Substitutions in a nanobody against a SAD domain-containing protein

The target was a threonyl/alanyl tRNA synthetase SAD domain-containing protein from Odoribacteraceae.

Target sequence: MEQEIQLNAHNKQEYPPMHTAEHLLNSQMVKYFHCERSFSAHIEKKKSKCDYHFKTAPAAEDIAMVEQAVNDIIQQNINVEEIFYPIEQVPASINLTRLPEPGIKTIRVIRIGDYDQCACIGQHVTNTAEIGTFRVISFDFNDGVLRIRFKLQTEEQKNKRE

Starting nanobody, numbered sequentially along the chain: EVQLVESGGGVVQPGGSLRLSCAASGFTFSRKVMYWYRQAAGIERELIASIGLGGNPKYVDSVKGRFTISRDNSENTMYLQMNSLRAEDTGLYYCAADRGLKLPTPENLYWGQGTLVTVSS

Predicted structure:
Amino acid sequence: MEQEIQLNAHNKQEYPPMHTAEHLLNSQMVKYFHCERSFSAHIEKKKSKCDYHFKTAPAAEDIAMVEQAVNDIIQQNINVEEIFYPIEQVPASINLTRLPEPGIKTIRVIRIGDYDQCACIGQHVTNTAEIGTFRVISFDFNDGVLRIRFKLQTEEQKNKRE
Amino acid sequence: EVQLVESGGGVVQPGGSLRLSCAASGFTFSRKVMYWYRQAAGIERELIASIGLGGNPKYVDSVKGRFTISRDNSENTMYLQMNSLRAEDTGLYYCAADRGLKLPTPENLYWGQGTLVTVSS
């Protein structure tokens, strides 16, 4: 399949911390590598993955730097804003090419401080403190596609025995 | 201290070429996204090109296909090769670097002093 079908839609709706983490990951990937935002994502409670179009494999050091950048943003305890714009007033930087219907008059934008903003219809945390610690589990690169697998750890999880 | 020093500006006829350089110091060059901005008389600075860590460029439409941004991490230097220059390319060209993790607005960048490019017949 060219794109994986979401077979478990309620998982997608049930875990806003991971969805907000995905936005931060995308923002830092785009910023540092000048790639597009992920073209395919599976956002689940325990672990998630994002796929990116890349021309060459990134260095592991650069992926580690993105992981650190995402966590540095999380630790600033930033309010996650929901903003509704009339479509003619949407900031030019926001990509509108993926809108489901061309007749839409109002665009929901999720903004995370000065770090990210994009059109989005999913649920998010209200503050980045709710995300926990972002961890890249693995990444691989095959035929122009970089896949990054990641998870979140809360303070409760970090304090567990194992 | 962060320093960005542009060079390579000058006077050139339409259709000509120039290569700009930006020597950088005071930060880890290979870990920063780098930018070229330009400012024509009476106009605010505009982003024209940027280059990511892996060397992937981005361009605005008005320079795409004519300008090539590149970087040499071993020399801490970014370049802008400008071909097929037009009168509207005239202006001050600024090197800029990411200051932090925020979106790249003028307030969130380190700036050089600029190098003047004049395209005239």

All structures and effects on binding were predicted by computation, and none was measured in an experiment.

The first round tested V33Q in CDR1, and predicted binding was greatly reduced. Val33 of the nanobody had rested against the target's Tyr32, whereas the glutamine variant could not be placed on the target with confidence. A compact hydrophobic side chain suits an aromatic neighbour, and a longer one with an amide to satisfy probably fitted poorly. The starting design remained the parent sequence.

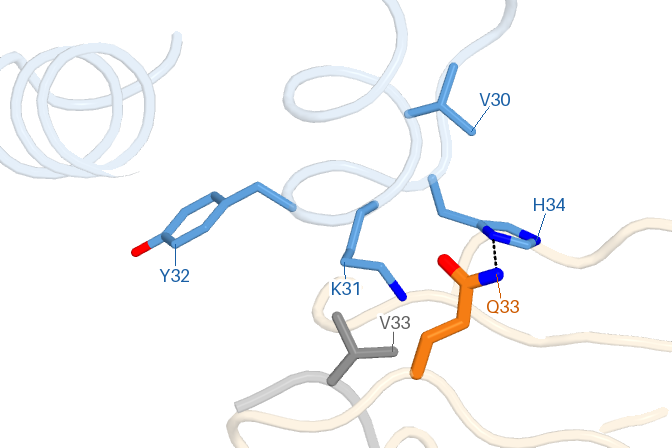
V33Q, with the old side chain in gray, the new one in orange and target residues Val30, Lys31, Tyr32 and His34 in blue. Throughout, dashed lines are the polar contacts of just the one model drawn; the text goes by what most predictions agree on, which may be fewer bonds.

S50L, in CDR2, was predicted to destabilize the complex severely. The nanobody's Ser50 had both touched the target's His34 and formed a hydrogen bond with it. With leucine, no reliable binding geometry emerged. Leucine lacks the hydroxyl and needs more room, and either difference could have been responsible.

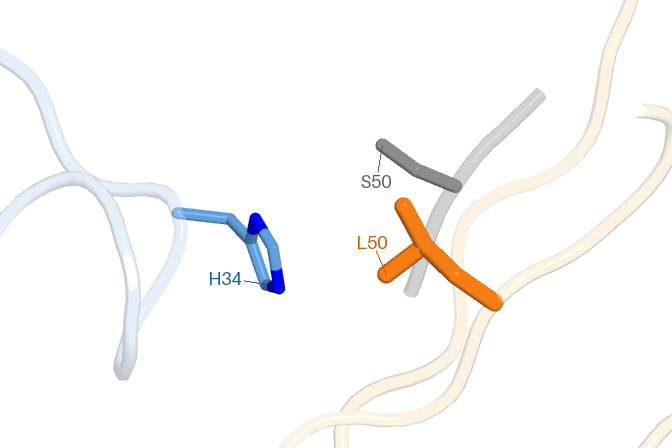
S50L beside the target's His34.

With I51L, predicted binding was essentially unchanged. Ile51 had bonded to the target's His34 through its backbone, while Leu51 only grazed that residue. A backbone hydrogen bond from the nanobody's Leu101 to the target's Lys31 also disappeared. Neither bond seemed to contribute much, and since the exchange of isomers brought no advantage, Ile51 was kept.

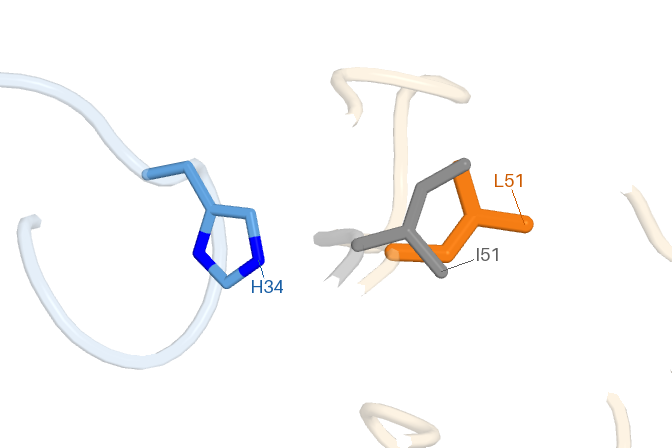
I51L with His34 of the target.

The fourth round introduced G54L, which improved predicted binding. Gly54 had made no lasting contact, but leucine reached the target's Phe33 and Pro58. Three hydrogen bonds were lost elsewhere: one from the nanobody's Asn56 to the backbone of target Phe33, and two from the backbones of its Gly100 and Leu101 to target Lys31. Covering two nonpolar rings with an aliphatic side chain apparently outweighed these losses. G54L became part of the parent sequence.

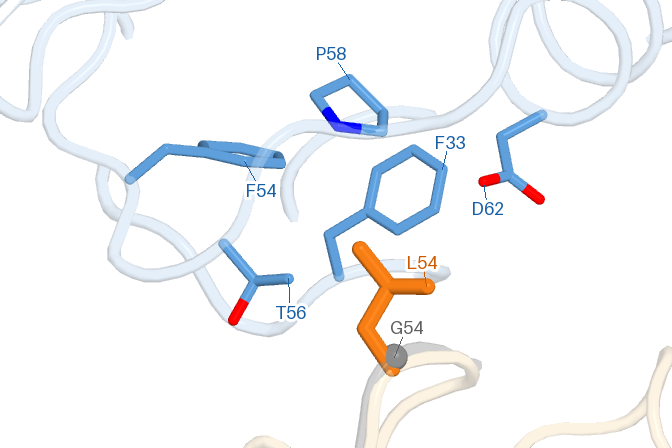
G54L among target residues Phe33, Phe54, Thr56, Pro58 and Asp62.

V33Y+K58D came next and sharply reduced predicted binding. In the parent sequence, Val33 lay against the target's Tyr32 and Lys58 against its His34, but the variant had no dependable placement. Tyrosine may have been too large for position 33, as glutamine may have been earlier. However, aspartate also shortened the side chain and reversed the charge at position 58, so the loss could not be assigned to either substitution.

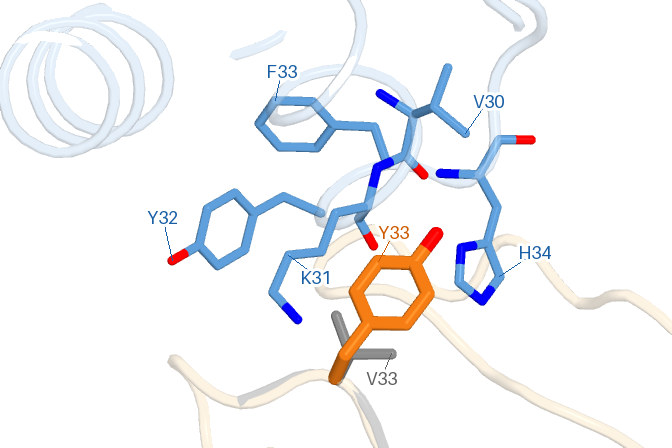
V33Y laid onto the earlier design's pose, with target residues Val30 to His34.

In the sixth round, the CDR3 pair K102G+L103R was predicted to stabilize the complex. Gly102 preserved a backbone hydrogen bond to the target's Lys31 but gave up the lysine's salt bridge to target Asp114 and its packing against Asp114 and Tyr115. Arg103 still touched Tyr115, although it lost the leucine's packing and backbone hydrogen bond with Asp114.

The effects spread to other loops. In CDR2, Leu53 gained contact with the target's Asp62, Leu54 reached its Phe54, and Asn56 recovered the bond to the backbone of its Phe33. Meanwhile the nanobody's Arg31 left target Met65, its Leu101 left target Ile73, and its Asp98 lost a salt bridge to target Lys31. A more flexible CDR3 may have let CDR2 settle more closely, though this round alone could not separate the two substitutions. Both were carried forward.

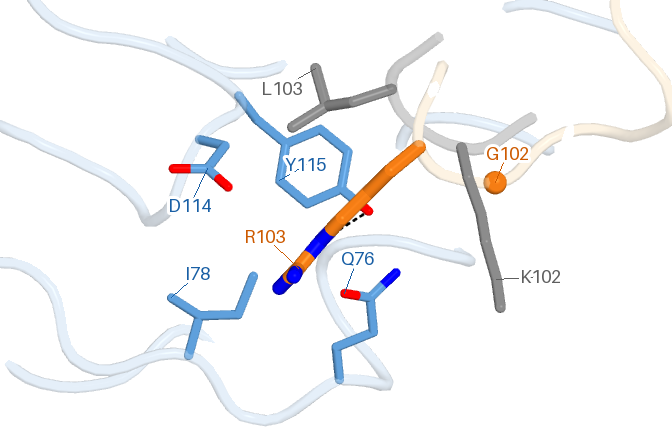
K102G+L103R, with the old binder laid onto the new pose near target residues Gln76, Ile78, Asp114 and Tyr115.

R31K left predicted binding about the same. The nanobody's Arg31 had been lying against the target's Glu61, and lysine instead formed a salt bridge with target Asp62 and touched Met65. Both side chains are long and positively charged, so either plausibly suited this acidic stretch of helix. Arginine stayed in the parent sequence.

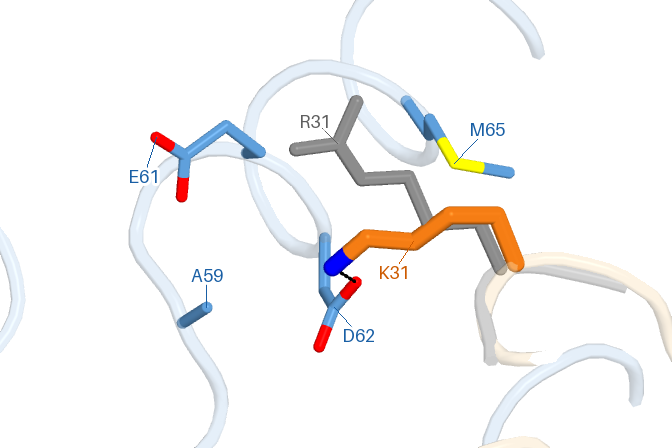
R31K with target residues Ala59, Glu61, Asp62 and Met65.

The eighth round tested G52L, and predicted binding fell steeply. Gly52 had approached the target's His34 closely enough to form a backbone hydrogen bond, and the leucine variant yielded no convincing complex. Where a main chain runs this near its partner there may be no room for a side chain. Glycine may also have allowed a loop conformation that leucine resisted.

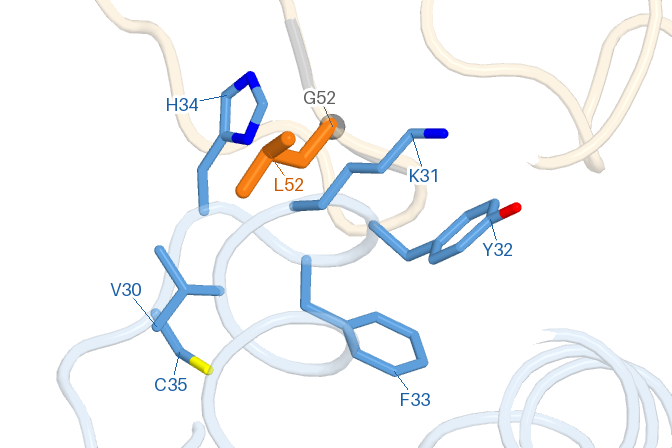
G52L laid onto the earlier design's pose, alongside target residues Val30 to Cys35.

N56M had no appreciable effect on predicted binding. Asn56 had bonded to the backbone of the target's Phe33 and touched His34, whereas methionine lay against target Lys55. The salt bridge between the nanobody's Asp98 and the target's Lys31 also returned. The new contacts seemed only to compensate for the old, and the substitution was not retained.

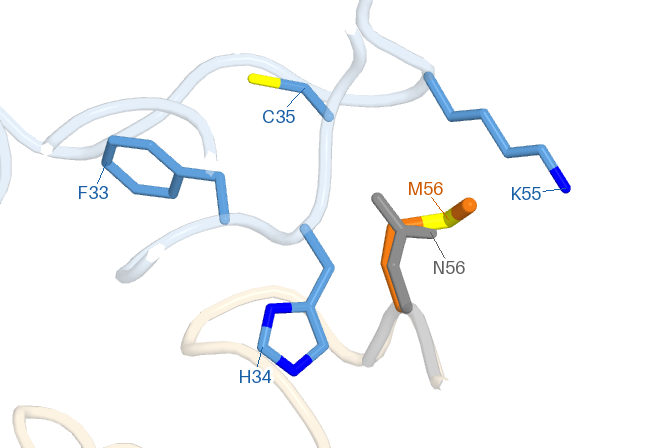
N56M near Phe33, His34, Cys35 and Lys55 of the target.

In the tenth round, R31D+R103H was predicted to destabilize the complex strongly. The nanobody adopted a different pose. Position 31 exchanged contact with the target's Glu61 for a backbone hydrogen bond to the target's Lys31, and position 103 moved from target Tyr115 to Ser93. Repulsion between the new aspartate and the acidic helix was a plausible cause, but two arginines had been removed together and their separate roles remained unresolved.

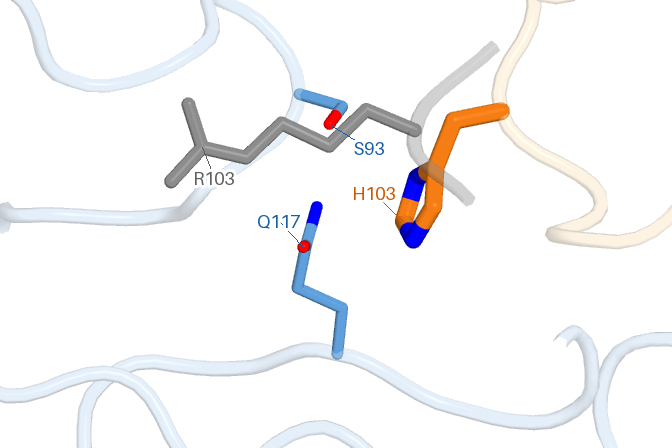
R103H, with the old binder laid onto the new pose beside target residues Ser93 and Gln117.

G52I produced a large reduction in predicted binding. In place of the parent complex, with its hydrogen bond from the Gly52 backbone to the target's His34, there was no trustworthy arrangement of the two proteins. Isoleucine branches closer to the main chain than leucine does, yet the two fared alike, suggesting that neither shape could be accommodated.

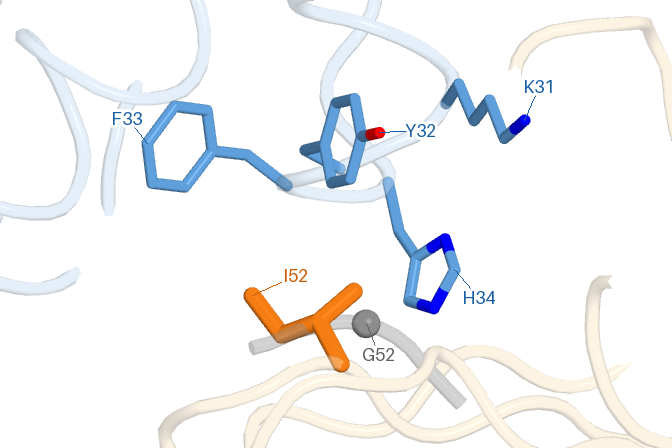
G52I with target residues Lys31, Tyr32, Phe33 and His34.

The twelfth round combined S50Q+K58T, and predicted binding was greatly reduced. Gln50 formed a hydrogen bond with the target's His34, as serine had, and packed against it as well. Thr58 maintained the contact that lysine had made with the same histidine, and the nanobody's Asn56 added a backbone hydrogen bond to it. These contacts did not explain the loss, a reminder that a well-connected interface need not be a favorable one.

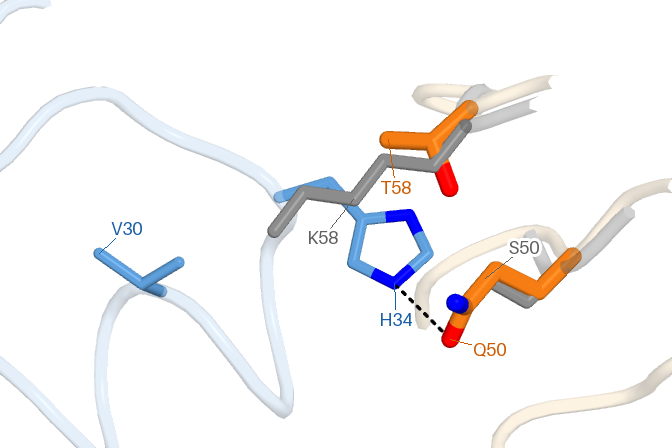
S50Q+K58T with the target's Val30 and His34.

For G52A+L53Y, the prediction was a much less stable complex. Gly52 had bonded to the target's His34, while Leu53 had shared a backbone hydrogen bond with target Tyr32 and nestled against Tyr32, Phe33 and Asp62. The variant could not be positioned reliably. Even a methyl group may have been too much at position 52, but the tyrosine ring could equally have disrupted the fit at position 53.

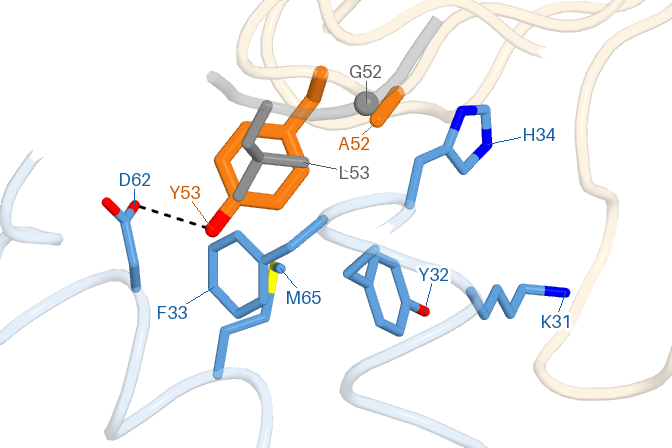
G52A+L53Y among target residues Lys31 to His34, Asp62 and Met65.

Predicted binding was practically unchanged by N56D. Aspartate traded the asparagine's contacts with target Phe33 and His34 for a salt bridge to target Lys55. Elsewhere, the nanobody's Arg31 regained the target's Met65, and its Asp98 paired again with target Lys31. Surface salt bridges often yield little because the separated charges are already well hydrated, which may have been the case here. Asn56 was kept.

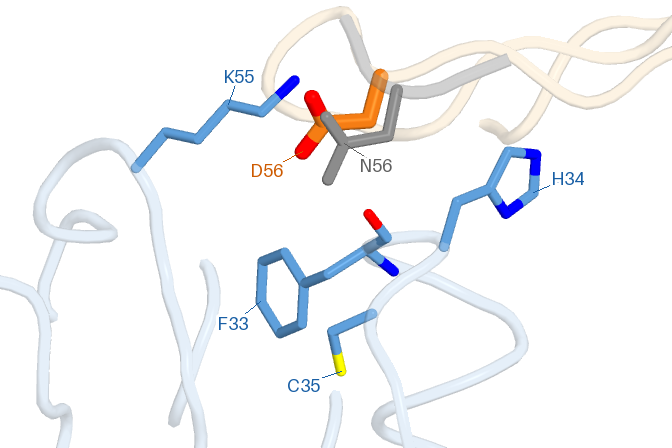
N56D with target residues Phe33, His34, Cys35 and Lys55.

The fifteenth round, S50M+G52S, reduced predicted binding by a wide margin. Met50 touched the target's His34 but lacked the hydrogen bond made by serine. Ser52 replaced the glycine's bond to His34 with one to the backbone of target Phe33 and packed against both residues, while the nanobody's Asn56 gained a backbone bond to His34. The contacts offered no clear cause, although the result matched every other variant that enlarged position 50 or 52.

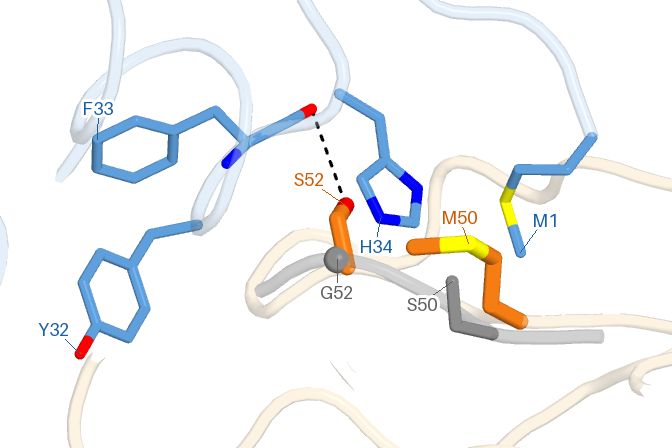
S50M+G52S near target residues Met1, Tyr32, Phe33 and His34.

R103L, which restored the original residue, improved predicted binding. Arginine had touched only the target's Tyr115, whereas leucine packed against both Asp114 and Tyr115. The salt bridge from the nanobody's Asp98 to target Lys31 also formed again. That bridge had returned in earlier rounds without a net gain, so the fit of leucine was the likelier explanation.

The substitution entered the parent sequence, which now differed from that of the fourth round only by K102G. This implied that the glycine had been the useful half of the earlier pair, even though it removed a salt bridge.

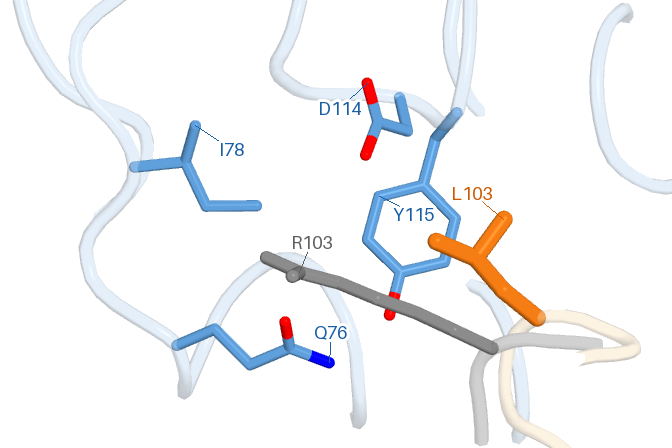
R103L with target residues Gln76, Ile78, Asp114 and Tyr115.

L53Q was predicted to destabilize the complex greatly. Glutamine still touched the target's Tyr32 and bonded to its backbone, but it lost the leucine's contacts with target Phe33 and Asp62, and the pose shifted. The nanobody's Val33 parted from target Tyr32, and its Leu54 from target Phe54 and Pro58. In exchange, its Asn56 and Lys58 bonded to the backbones of target His34 and Cys35, respectively, and Lys58 paired with target Glu36. These polar gains apparently could not replace the nonpolar packing that Leu53 had supported.

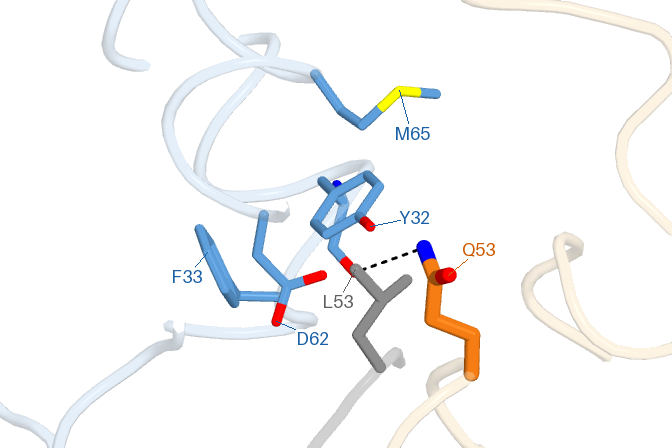
L53Q among Tyr32, Phe33, Asp62 and Met65 of the target.

With N56T, predicted binding stayed about level. Threonine maintained contact with the target's His34 but did not reproduce the asparagine's hydrogen bond to the backbone of target Phe33. As with methionine and aspartate, that bond appeared dispensable, and the parent sequence was left as it stood.

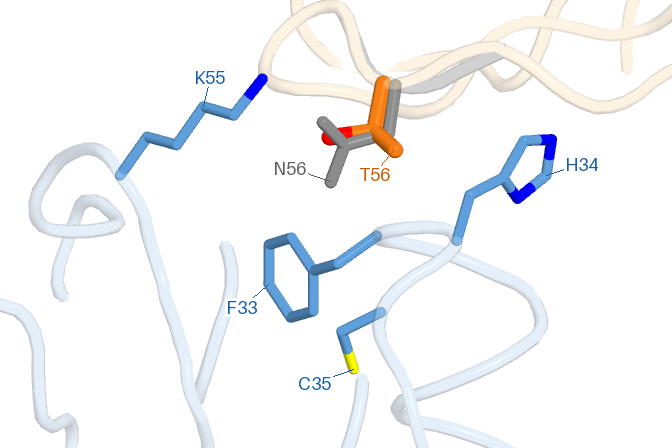
N56T beside target residues Phe33, His34, Cys35 and Lys55.

The best design overall came from the sixteenth round. It carried G54L+K102G, and its predicted binding was greatly improved over the starting nanobody, with a confidently modelled interface.

Final sequence: EVQLVESGGGVVQPGGSLRLSCAASGFTFSRKVMYWYRQAAGIERELIASIGLLGNPKYVDSVKGRFTISRDNSENTMYLQMNSLRAEDTGLYYCAADRGLGLPTPENLYWGQGTLVTVSS

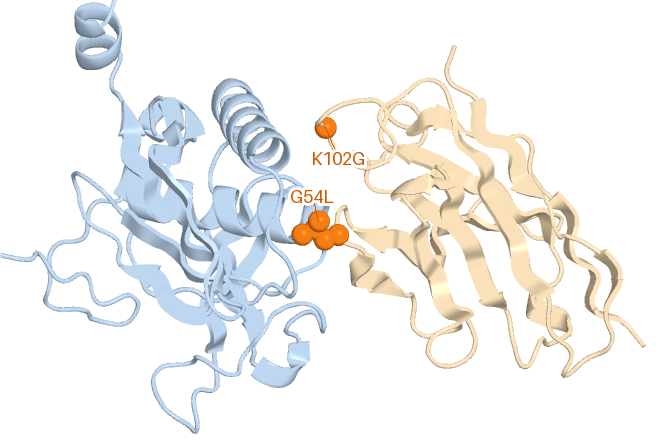
The whole final complex, with the target in pale blue, the nanobody in pale orange and the positions changed by G54L+K102G marked by orange spheres.

Taken together, the predictions favored a binder that covered the target's Tyr32 and Phe33 with aliphatic side chains. Val33 of the nanobody met target Tyr32, Leu53 spanned both rings, and Leu54 extended the patch to target Phe54 and Pro58. Beside the target's His34, small residues were preferred, with serine supplying a hydrogen bond at position 50 and glycine at position 52. The nanobody's Lys58 also touched this histidine but was never varied alone.

In CDR3, the predictions favored glycine at position 102 and leucine at position 103, the latter against target Asp114 and Tyr115. Two unvaried nanobody residues completed that side, with Asp98 paired to target Lys31 and Leu101 lying on target Met65, Gln68 and Ala69. Position 31 accepted either arginine or lysine, and position 56 tolerated varied chemistry.

The changes to avoid were added bulk at nanobody positions 33, 50 and 52, a polar replacement for Leu53 and, less certainly, an acidic residue at position 31. Extra hydrogen bonds and salt bridges did not reliably improve predicted binding, which appeared to depend more on nonpolar packing and a close fit around the target's His34.